The target is a regulatory LuxR family protein from Pantoea, possibly a single domain of it. The site is mostly helical, with a short connecting loop, and the binder is an antibody Fv. All structures and changes in binding described here are predictions, not measurements.

Target sequence: MELKSTQGKKVYLTEQELSLSWLFMTGMTVNQIAYQMASPVHVIYYLKQKIMQKVGVRNNSEFILWLIHLRK

Starting design: VH: EVQLVQSGAEVKKPGSSVKVSCKASGGSFSDAIFSWVRQAPGQGLEWMGVIIVPSGRTDYAQKFQGRVTITADESTSTAYMELSSLRSEDTAVYYCARERVIIGSSTLAYWGQGTLVTVSS VL: NFMLTQPHSVSESPGKTVTISCTRSSGSIRRAYVQWYQQRPGSAPTTVIYRNSNRASGVPDRFSGSIDSSSNSASLTISGLKTEDEADYYCQSYDYNSSAVVFGGGTKLTVL

Computed backbone of the complex, before any changes:
């Protein structure tokens, strides 16, 4: 899915990345998401970090604000 | 294609340490997740720990907490596992494995050939 | 923390079907996905099944995986057994509470 980074660049998220981003937008922690997705905590943490790098956010607060703005 | 090549067999005395290397080729090392798994002679697989290369985060099995250190060197594309305070029961084949990153699994998709570490007095 | 229990050994004739069980000792088998690995003598393990039922690339469709909530177990089923299927098989899951990978004890499959 084509989206915009915090710097206005076009970015593409995979289906896996989109699904995970939706869960983060609900305010769930990495641990809560890992439990719900039946996934290793380190996998969720890794993927969150990769999404944050793609969209140009540096911390959790910026990521949550970006996700809230992303509402389609 | 991801390939993992480990260092050669070692013989160690009780009380010493061993550091096994795992050189990776293929795929992106900076995006890798590596686990270390051992197998005592005639026994099953036993997970020791994982490193997430991009962040440096490690998680260790409780049994090995305090004795195991897992590291990665991006400049040489090599992961390491160091086990200290060796005992005879640490005699095993030690494997490195690279995870396939999939939500819902810790799938060890690529394995090294194994490194035999023998601990004897 | 939980354990995964497998039968120590199973045997069956070529062409037949075998099922290897993997029972979770506490908490639901549905809490984390199950992987299956094949290890031939003298070799490193290779992935056969991931996420309960998905075959790894290159694995024949005669290998299948499933889970059963009522018995709290996972199963690896191999139909049309071949002599090259003779190996040790390990199930693997993840313990969210301890952030640890958990392996079953392994099952030696003999094809007679």
């Amino acid at each position: 899915m084509e989206l915009k980074s915090t710097q206005g660049k076009k970015v593409y998220l995979t289906e896996q990345e989109l699904s995970l981003s939706w869960l983060f937008m609900t305010g769930m922690t990495v641990n809560q998401i890992a439990y719900q997705m039946a996934s290793p905590v380190h996998v969720i943490y890794y993927l969150k970090q990769k999404i944050m790098q793609k969209v140009g956010v540096r911390n959790n607060s910026e990521f949550i604000l970006w996700l809230i703005h992303l509402r389609k | 294609e991801v390939q993992l090549v480990q260092s050669g067999a070692e013989v160690k005395k009780p009380g010493s340490s061993v550091k096994v290397s795992c050189k990776a080729s293929g795929g992106s090392f900076s995006d890798a997740i590596f686990s270390w798994v051992r197998q005592a002679p005639g026994q099953g697989l036993e997970w020791m720990g994982v490193i997430i290369v991009p962040s440096g985060r490690t998680d260790y099995a409780q049994k090995f907490q305090g004795r195991v250190t897992i590291t990665a060197d991006e400049s040489t594309s090599t992961a390491y596992m160091e086990l200290s305070s060796l005992r005879s029961e640490d005699t095993a084949v030690y494997y490195c494995a690279r995870e396939r990153v999939i939500i819902g699994s810790s799938t060890l998709a690529y394995w090294g050939q194994g490194t035999l570490v023998t601990v004897s007095s | 923390n939980f354990m995964l229990t497998q039968p120590h050994s199973v045997s069956e004739s070529p062409g037949k079907t075998v099922t290897i069980s993997c029972t979770r000792s506490s908490g639901s088998i549905r809490r984390a996905y199950v992987q299956w690995y094949q290890q031939r003598p003298g070799s490193a393990p290779t992935t056969v099944i991931y996420r309960n039922s998905n075959r790894a690339s290159g694995v024949p469709d005669r290998f299948s995986g499933s889970i059963d909530s009522s018995s709290n177990s996972a199963s690896l089923t191999i139909s049309g057994l071949k002599t090259e299927d003779e190996a040790d098989y390990y199930c693997q899951s993840y313990d969210y509470n301890s952030s640890a990978v958990v392996f079953g004890g392994g099952t030696k499959l003999t094809v007679l």

Numbering runs sequentially along each chain. Binder residues are marked VH or VL, and residues with no chain label belong to the target. In the starting design, which is the first working design, the VH loops gather around target H42 and Y46, while VL tyrosines cover the stretch from A34 to V41.

The first variant is VH E99Y+S105W, in CDR-H3. VH E99 hydrogen bonds to H42 and rests against it, while VH S105 only grazes P40 and V43. Against the target, this form is predicted to perform worse than the working design. It cannot be placed reliably, so its contacts are unknown. Losing the glutamate's hydrogen bond or crowding in large rings could each be responsible.

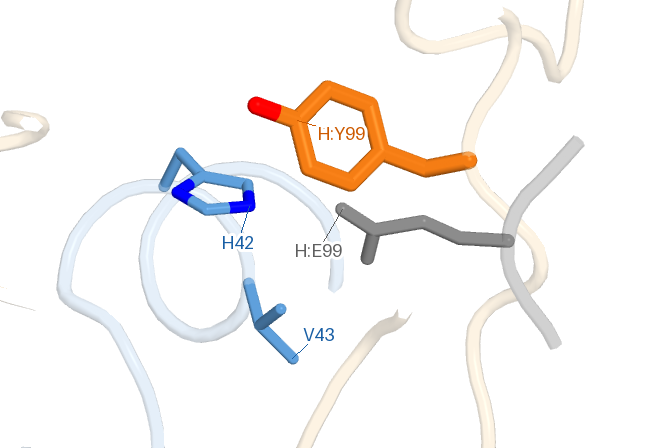
VH E99Y is shown with target H42 and V43, with the old side chain in gray, the new one in orange and target residues in blue. Each close-up shows one of several predicted models, with close polar atoms joined by dashes; the text follows the consensus of the predictions, so the two can differ.

VH D31Q alters a CDR-H1 residue that makes a salt bridge with K50 and a backbone hydrogen bond to Y46. The computed association is on par with that of the working design, which stays as it is. Glutamine keeps the backbone bond and trades the salt bridge for a hydrogen bond to Q53, so one polar contact may offset the other.

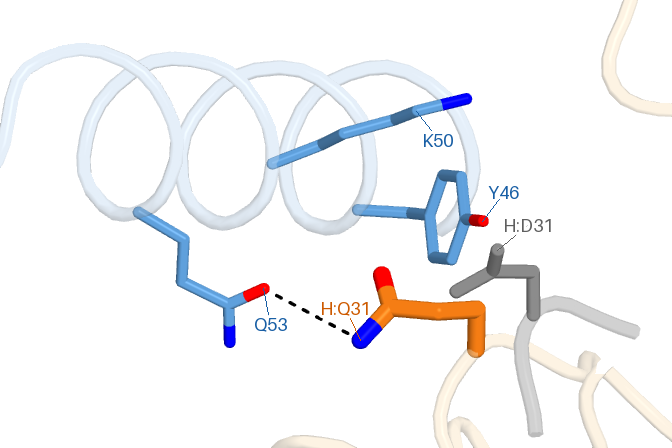
VH D31Q is shown with target Y46, K50 and Q53.

VH I33L, also in CDR-H1, reshapes a side chain lying against H42 and Y46. The prediction: essentially no change in binding, and isoleucine stays. Leucine retains only the contact with Y46, which suggests some latitude in the shape of this hydrophobic residue.

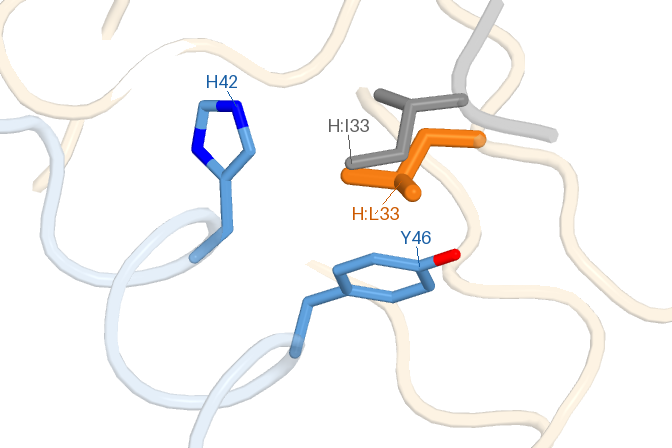
VH I33L is shown with target H42 and Y46.

VH I52R replaces a CDR-H2 isoleucine that also sits against H42 and Y46. The modelled grip on the target loosens, and the mutation is dropped. No dependable structure emerges, but a long, positively charged side chain plausibly fits poorly beside these rings.

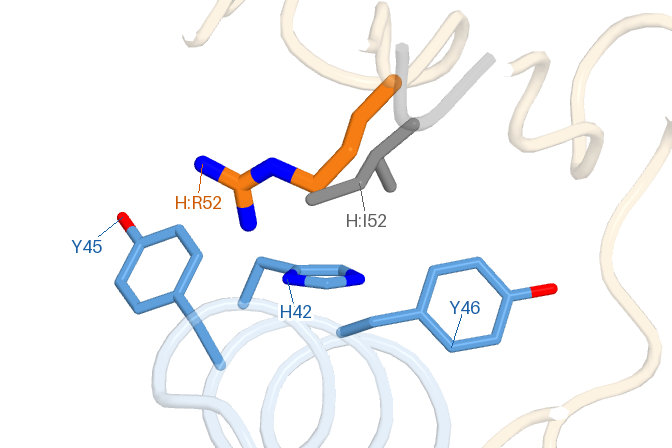
VH I52R is shown with target H42, Y45 and Y46.

VH R57L changes the CDR-H2 residue that leans on Y45. This form is expected to perform on a par with the working design and is not adopted. Leucine only brushes Y45, and VL Y94 loses its hydrogen bond to the V41 backbone. The contacts do not explain why these losses cost so little.

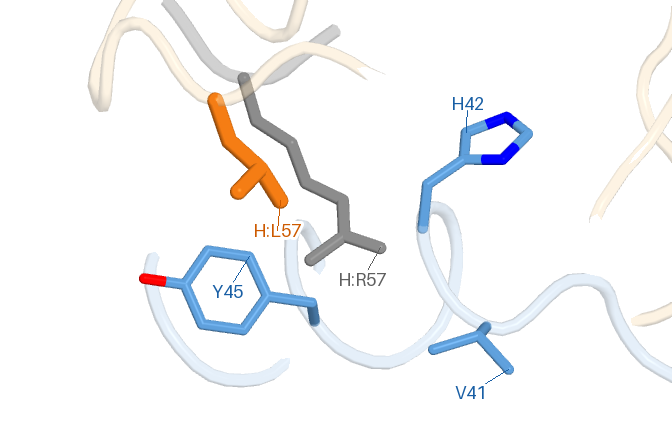
VH R57L is shown with target V41, H42 and Y45.

VH S106K puts lysine in place of a CDR-H3 serine in faint contact with P40 and H42. The predicted association is disfavored relative to the working design, so serine stays. The variant's placement is uncertain; there may be too little room here for a long side chain, or too little water for its charge.

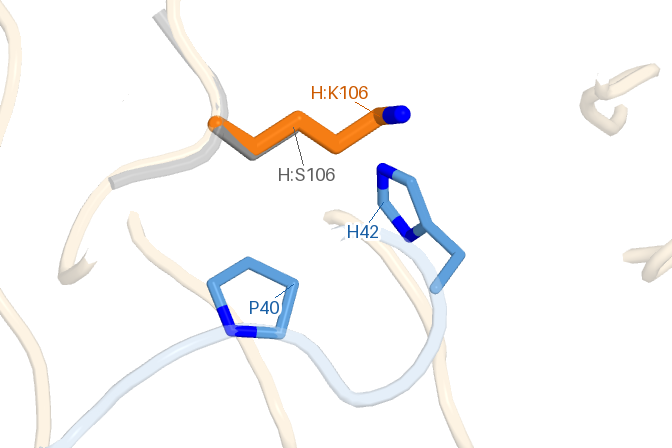
VH S106K is shown with target P40 and H42.

VH P54M exchanges a CDR-H2 proline that rests on Y46. The computed result: a better binder, which becomes the working design. Methionine keeps the contact with Y46 and also reaches K50. Its flexible, nonpolar side chain probably covers more of the helix, including the hydrocarbon part of the lysine, and removing proline may also let the loop settle differently.

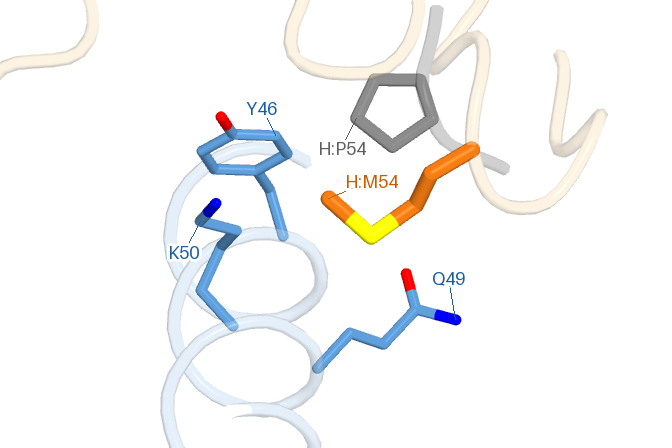
VH P54M is shown with target Y46, Q49 and K50.

VH E99K reverses the charge of the residue that touches and hydrogen bonds to H42. The predicted grip loosens sharply, and glutamate is retained. There is no trustworthy model of the new contacts. A carboxylate can accept a hydrogen bond from histidine, whereas charged lysine cannot, so this single mutation points to the pairing with H42 as an anchor.

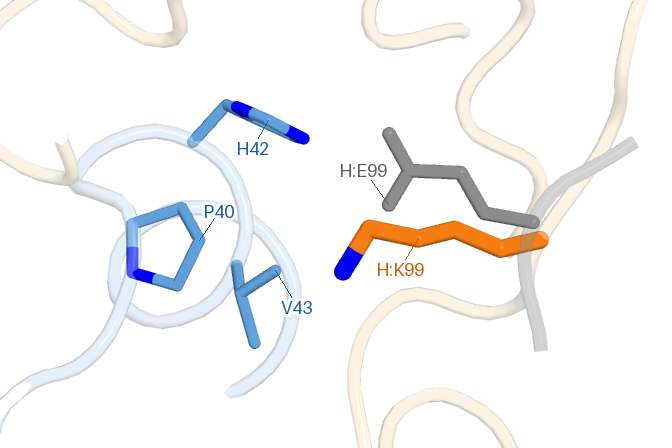
VH E99K, laid onto the earlier design's pose, is shown with target P40, H42 and V43.

VH E99H + VL Y96M changes that same partner of H42 along with a CDR-L3 tyrosine, which at this stage lies against A34 and V41. This form is computed to perform far worse than the working design and is set aside. Its binding geometry is unresolved. The result fits a need for glutamate at VH 99, although losing the tyrosine ring could contribute too.

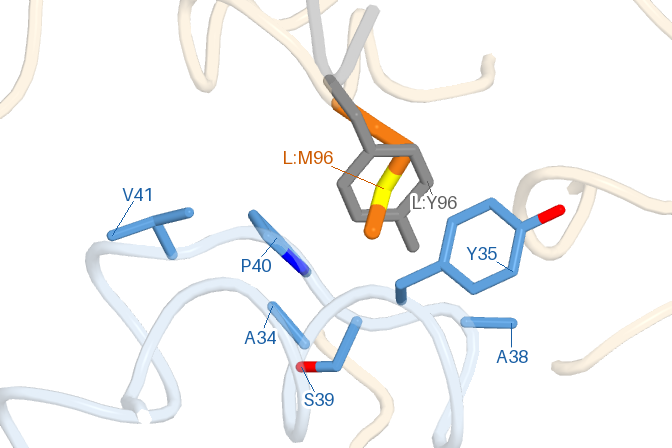
VL Y96M is shown with target A34, Y35, A38, S39, P40 and V41.

VH I102T + VL S99N alters residues with only glancing contacts, the CDR-H3 isoleucine with V43 and the CDR-L3 serine with V41. For the binder carrying both, the modelled association is favored over the working design, and both are carried forward. VL N99 now packs against V41, while VH T102 still just skims V43. Elsewhere, VH M54 reaches Q49, VL R31 hydrogen bonds to Y35 and VL Y96 to the A34 backbone, and VH G104 loses its backbone bond to S39. These scattered changes suggest a small reseating of the Fv, for which neither mutation can be credited alone.

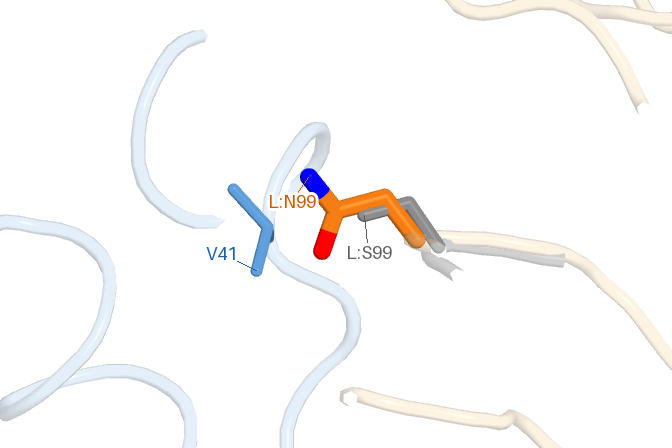
VL S99N is shown with target V41.

VH S105L enlarges a serine that now lightly touches S39 and V43. The prediction: no appreciable change in binding, so the working design stands. Leucine finds no lasting partner on the target. VH I103 gains contact with L20 while VL Y96 loses a hydrogen bond to the A38 backbone, and these shifts may cancel.

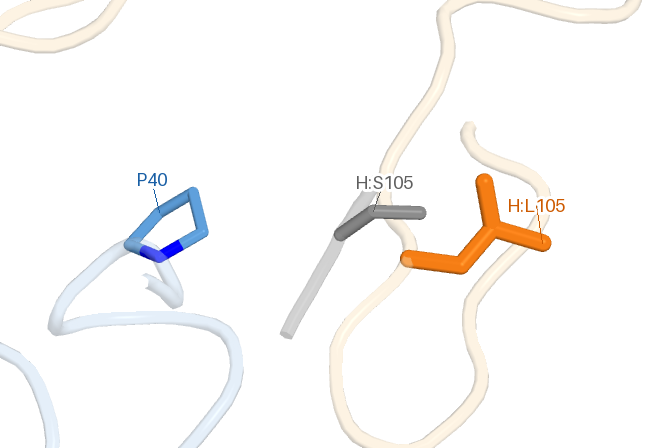
VH S105L is shown with target P40.

VH R57G+S106R removes the side chain resting on Y45 and replaces the serine at the fringe of P40, H42 and V43. The computed grip loosens greatly, and neither mutation is kept. The complex cannot be modelled with confidence. Together with VH S106K, this suggests that long cationic residues do not suit VH 106, though glycine at VH 57 may also cost packing and loop rigidity.

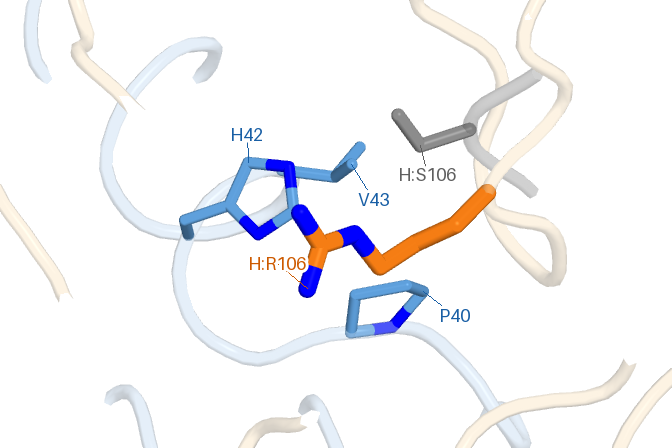
VH S106R is shown with target P40, H42 and V43.

VH M54I puts a branched side chain where methionine spans Y46, Q49 and K50. This form is predicted to perform on a par with the working design, which keeps methionine. Isoleucine covers Q49, K50 and Q53 but leaves Y46, and neighboring VH S55 trades its hydrogen bond with Q49 for packing. Either nonpolar residue seems able to cover this part of the helix.

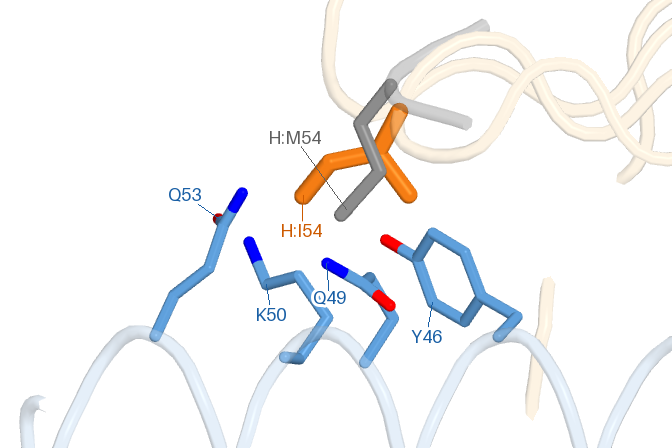
VH M54I is shown with target Y46, Q49, K50 and Q53.

VL V101Y changes a CDR-L3 valine that has no consistent contact with the target. The predicted association is favored over the working design, and the mutation is adopted. Tyrosine lies against P40 and H42 and hydrogen bonds to H42, while VL Y96 gains contact with V41 and gives up its bond to the A38 backbone. The ring likely bridges a gap that valine cannot, bringing a hydroxyl within reach of the histidine.

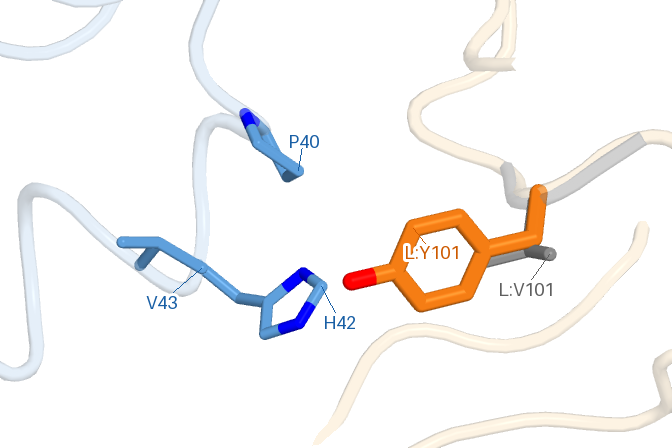
VL V101Y is shown with target P40, H42 and V43.

VH I52D + VL R31F replaces the isoleucine on H42 and Y46 and a CDR-L1 arginine that rests on Y35 and hydrogen bonds to its backbone. The computed result: about the same binding, and the pair is not taken up. VH D52 touches only Y46, and VL F31 stays on Y35 without the hydrogen bond. The VH S55 bond to Q49 and the VL Y96 contact with V41 also disappear. These losses leave the even outcome unexplained, and one mutation may be masking the other.

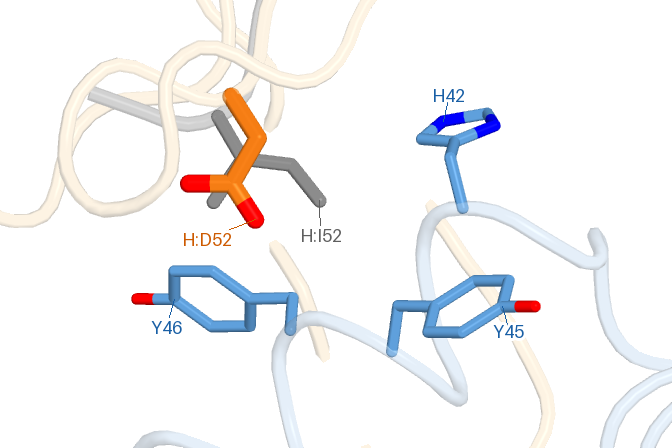
VH I52D is shown with target H42, Y45 and Y46.

The best design in the series carries VH P54M+I102T and VL S99N+V101Y. It is predicted to bind far better than the starting design, and its interface is modelled with confidence.

Final design: VH: EVQLVQSGAEVKKPGSSVKVSCKASGGSFSDAIFSWVRQAPGQGLEWMGVIIVMSGRTDYAQKFQGRVTITADESTSTAYMELSSLRSEDTAVYYCARERVTIGSSTLAYWGQGTLVTVSS VL: NFMLTQPHSVSESPGKTVTISCTRSSGSIRRAYVQWYQQRPGSAPTTVIYRNSNRASGVPDRFSGSIDSSSNSASLTISGLKTEDEADYYCQSYDYNSNAYVFGGGTKLTVL

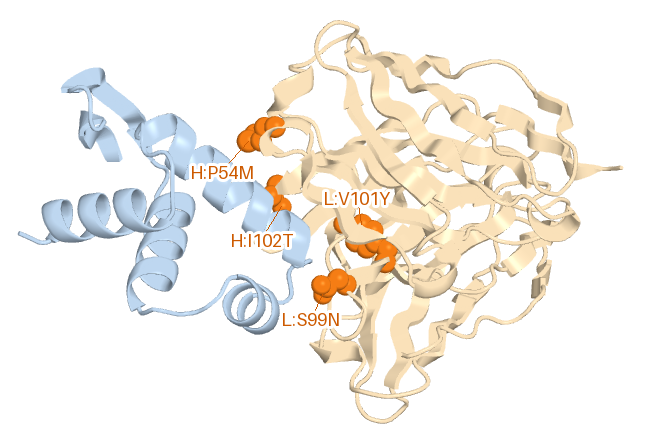
The whole final complex is shown with the target in pale blue, the binder in pale orange and the side chains that differ from the start as orange spheres.

The predictions favor a binder that surrounds target H42 with both packing and hydrogen bonds. That means glutamate at VH 99 and tyrosine at VL 101, with aliphatic residues at VH 33, 50 and 52 alongside in the best design. Along the helix from Y46 to K50, they favor a nonpolar side chain at VH 54, either methionine or isoleucine, and accept aspartate or glutamine at VH 31. From A34 to V41, the best design uses VL Y33, VL Y94 and VL Y96, none of them tested alone, and VL N99, whose benefit is seen only together with VH T102.

Leucine is tolerated at VH 33, 57 and 105 but brings no predicted gain. The changes to avoid, on these predictions, are replacing VH E99 and placing long, positively charged side chains at VH 52, 99 or 106, all close to target H42.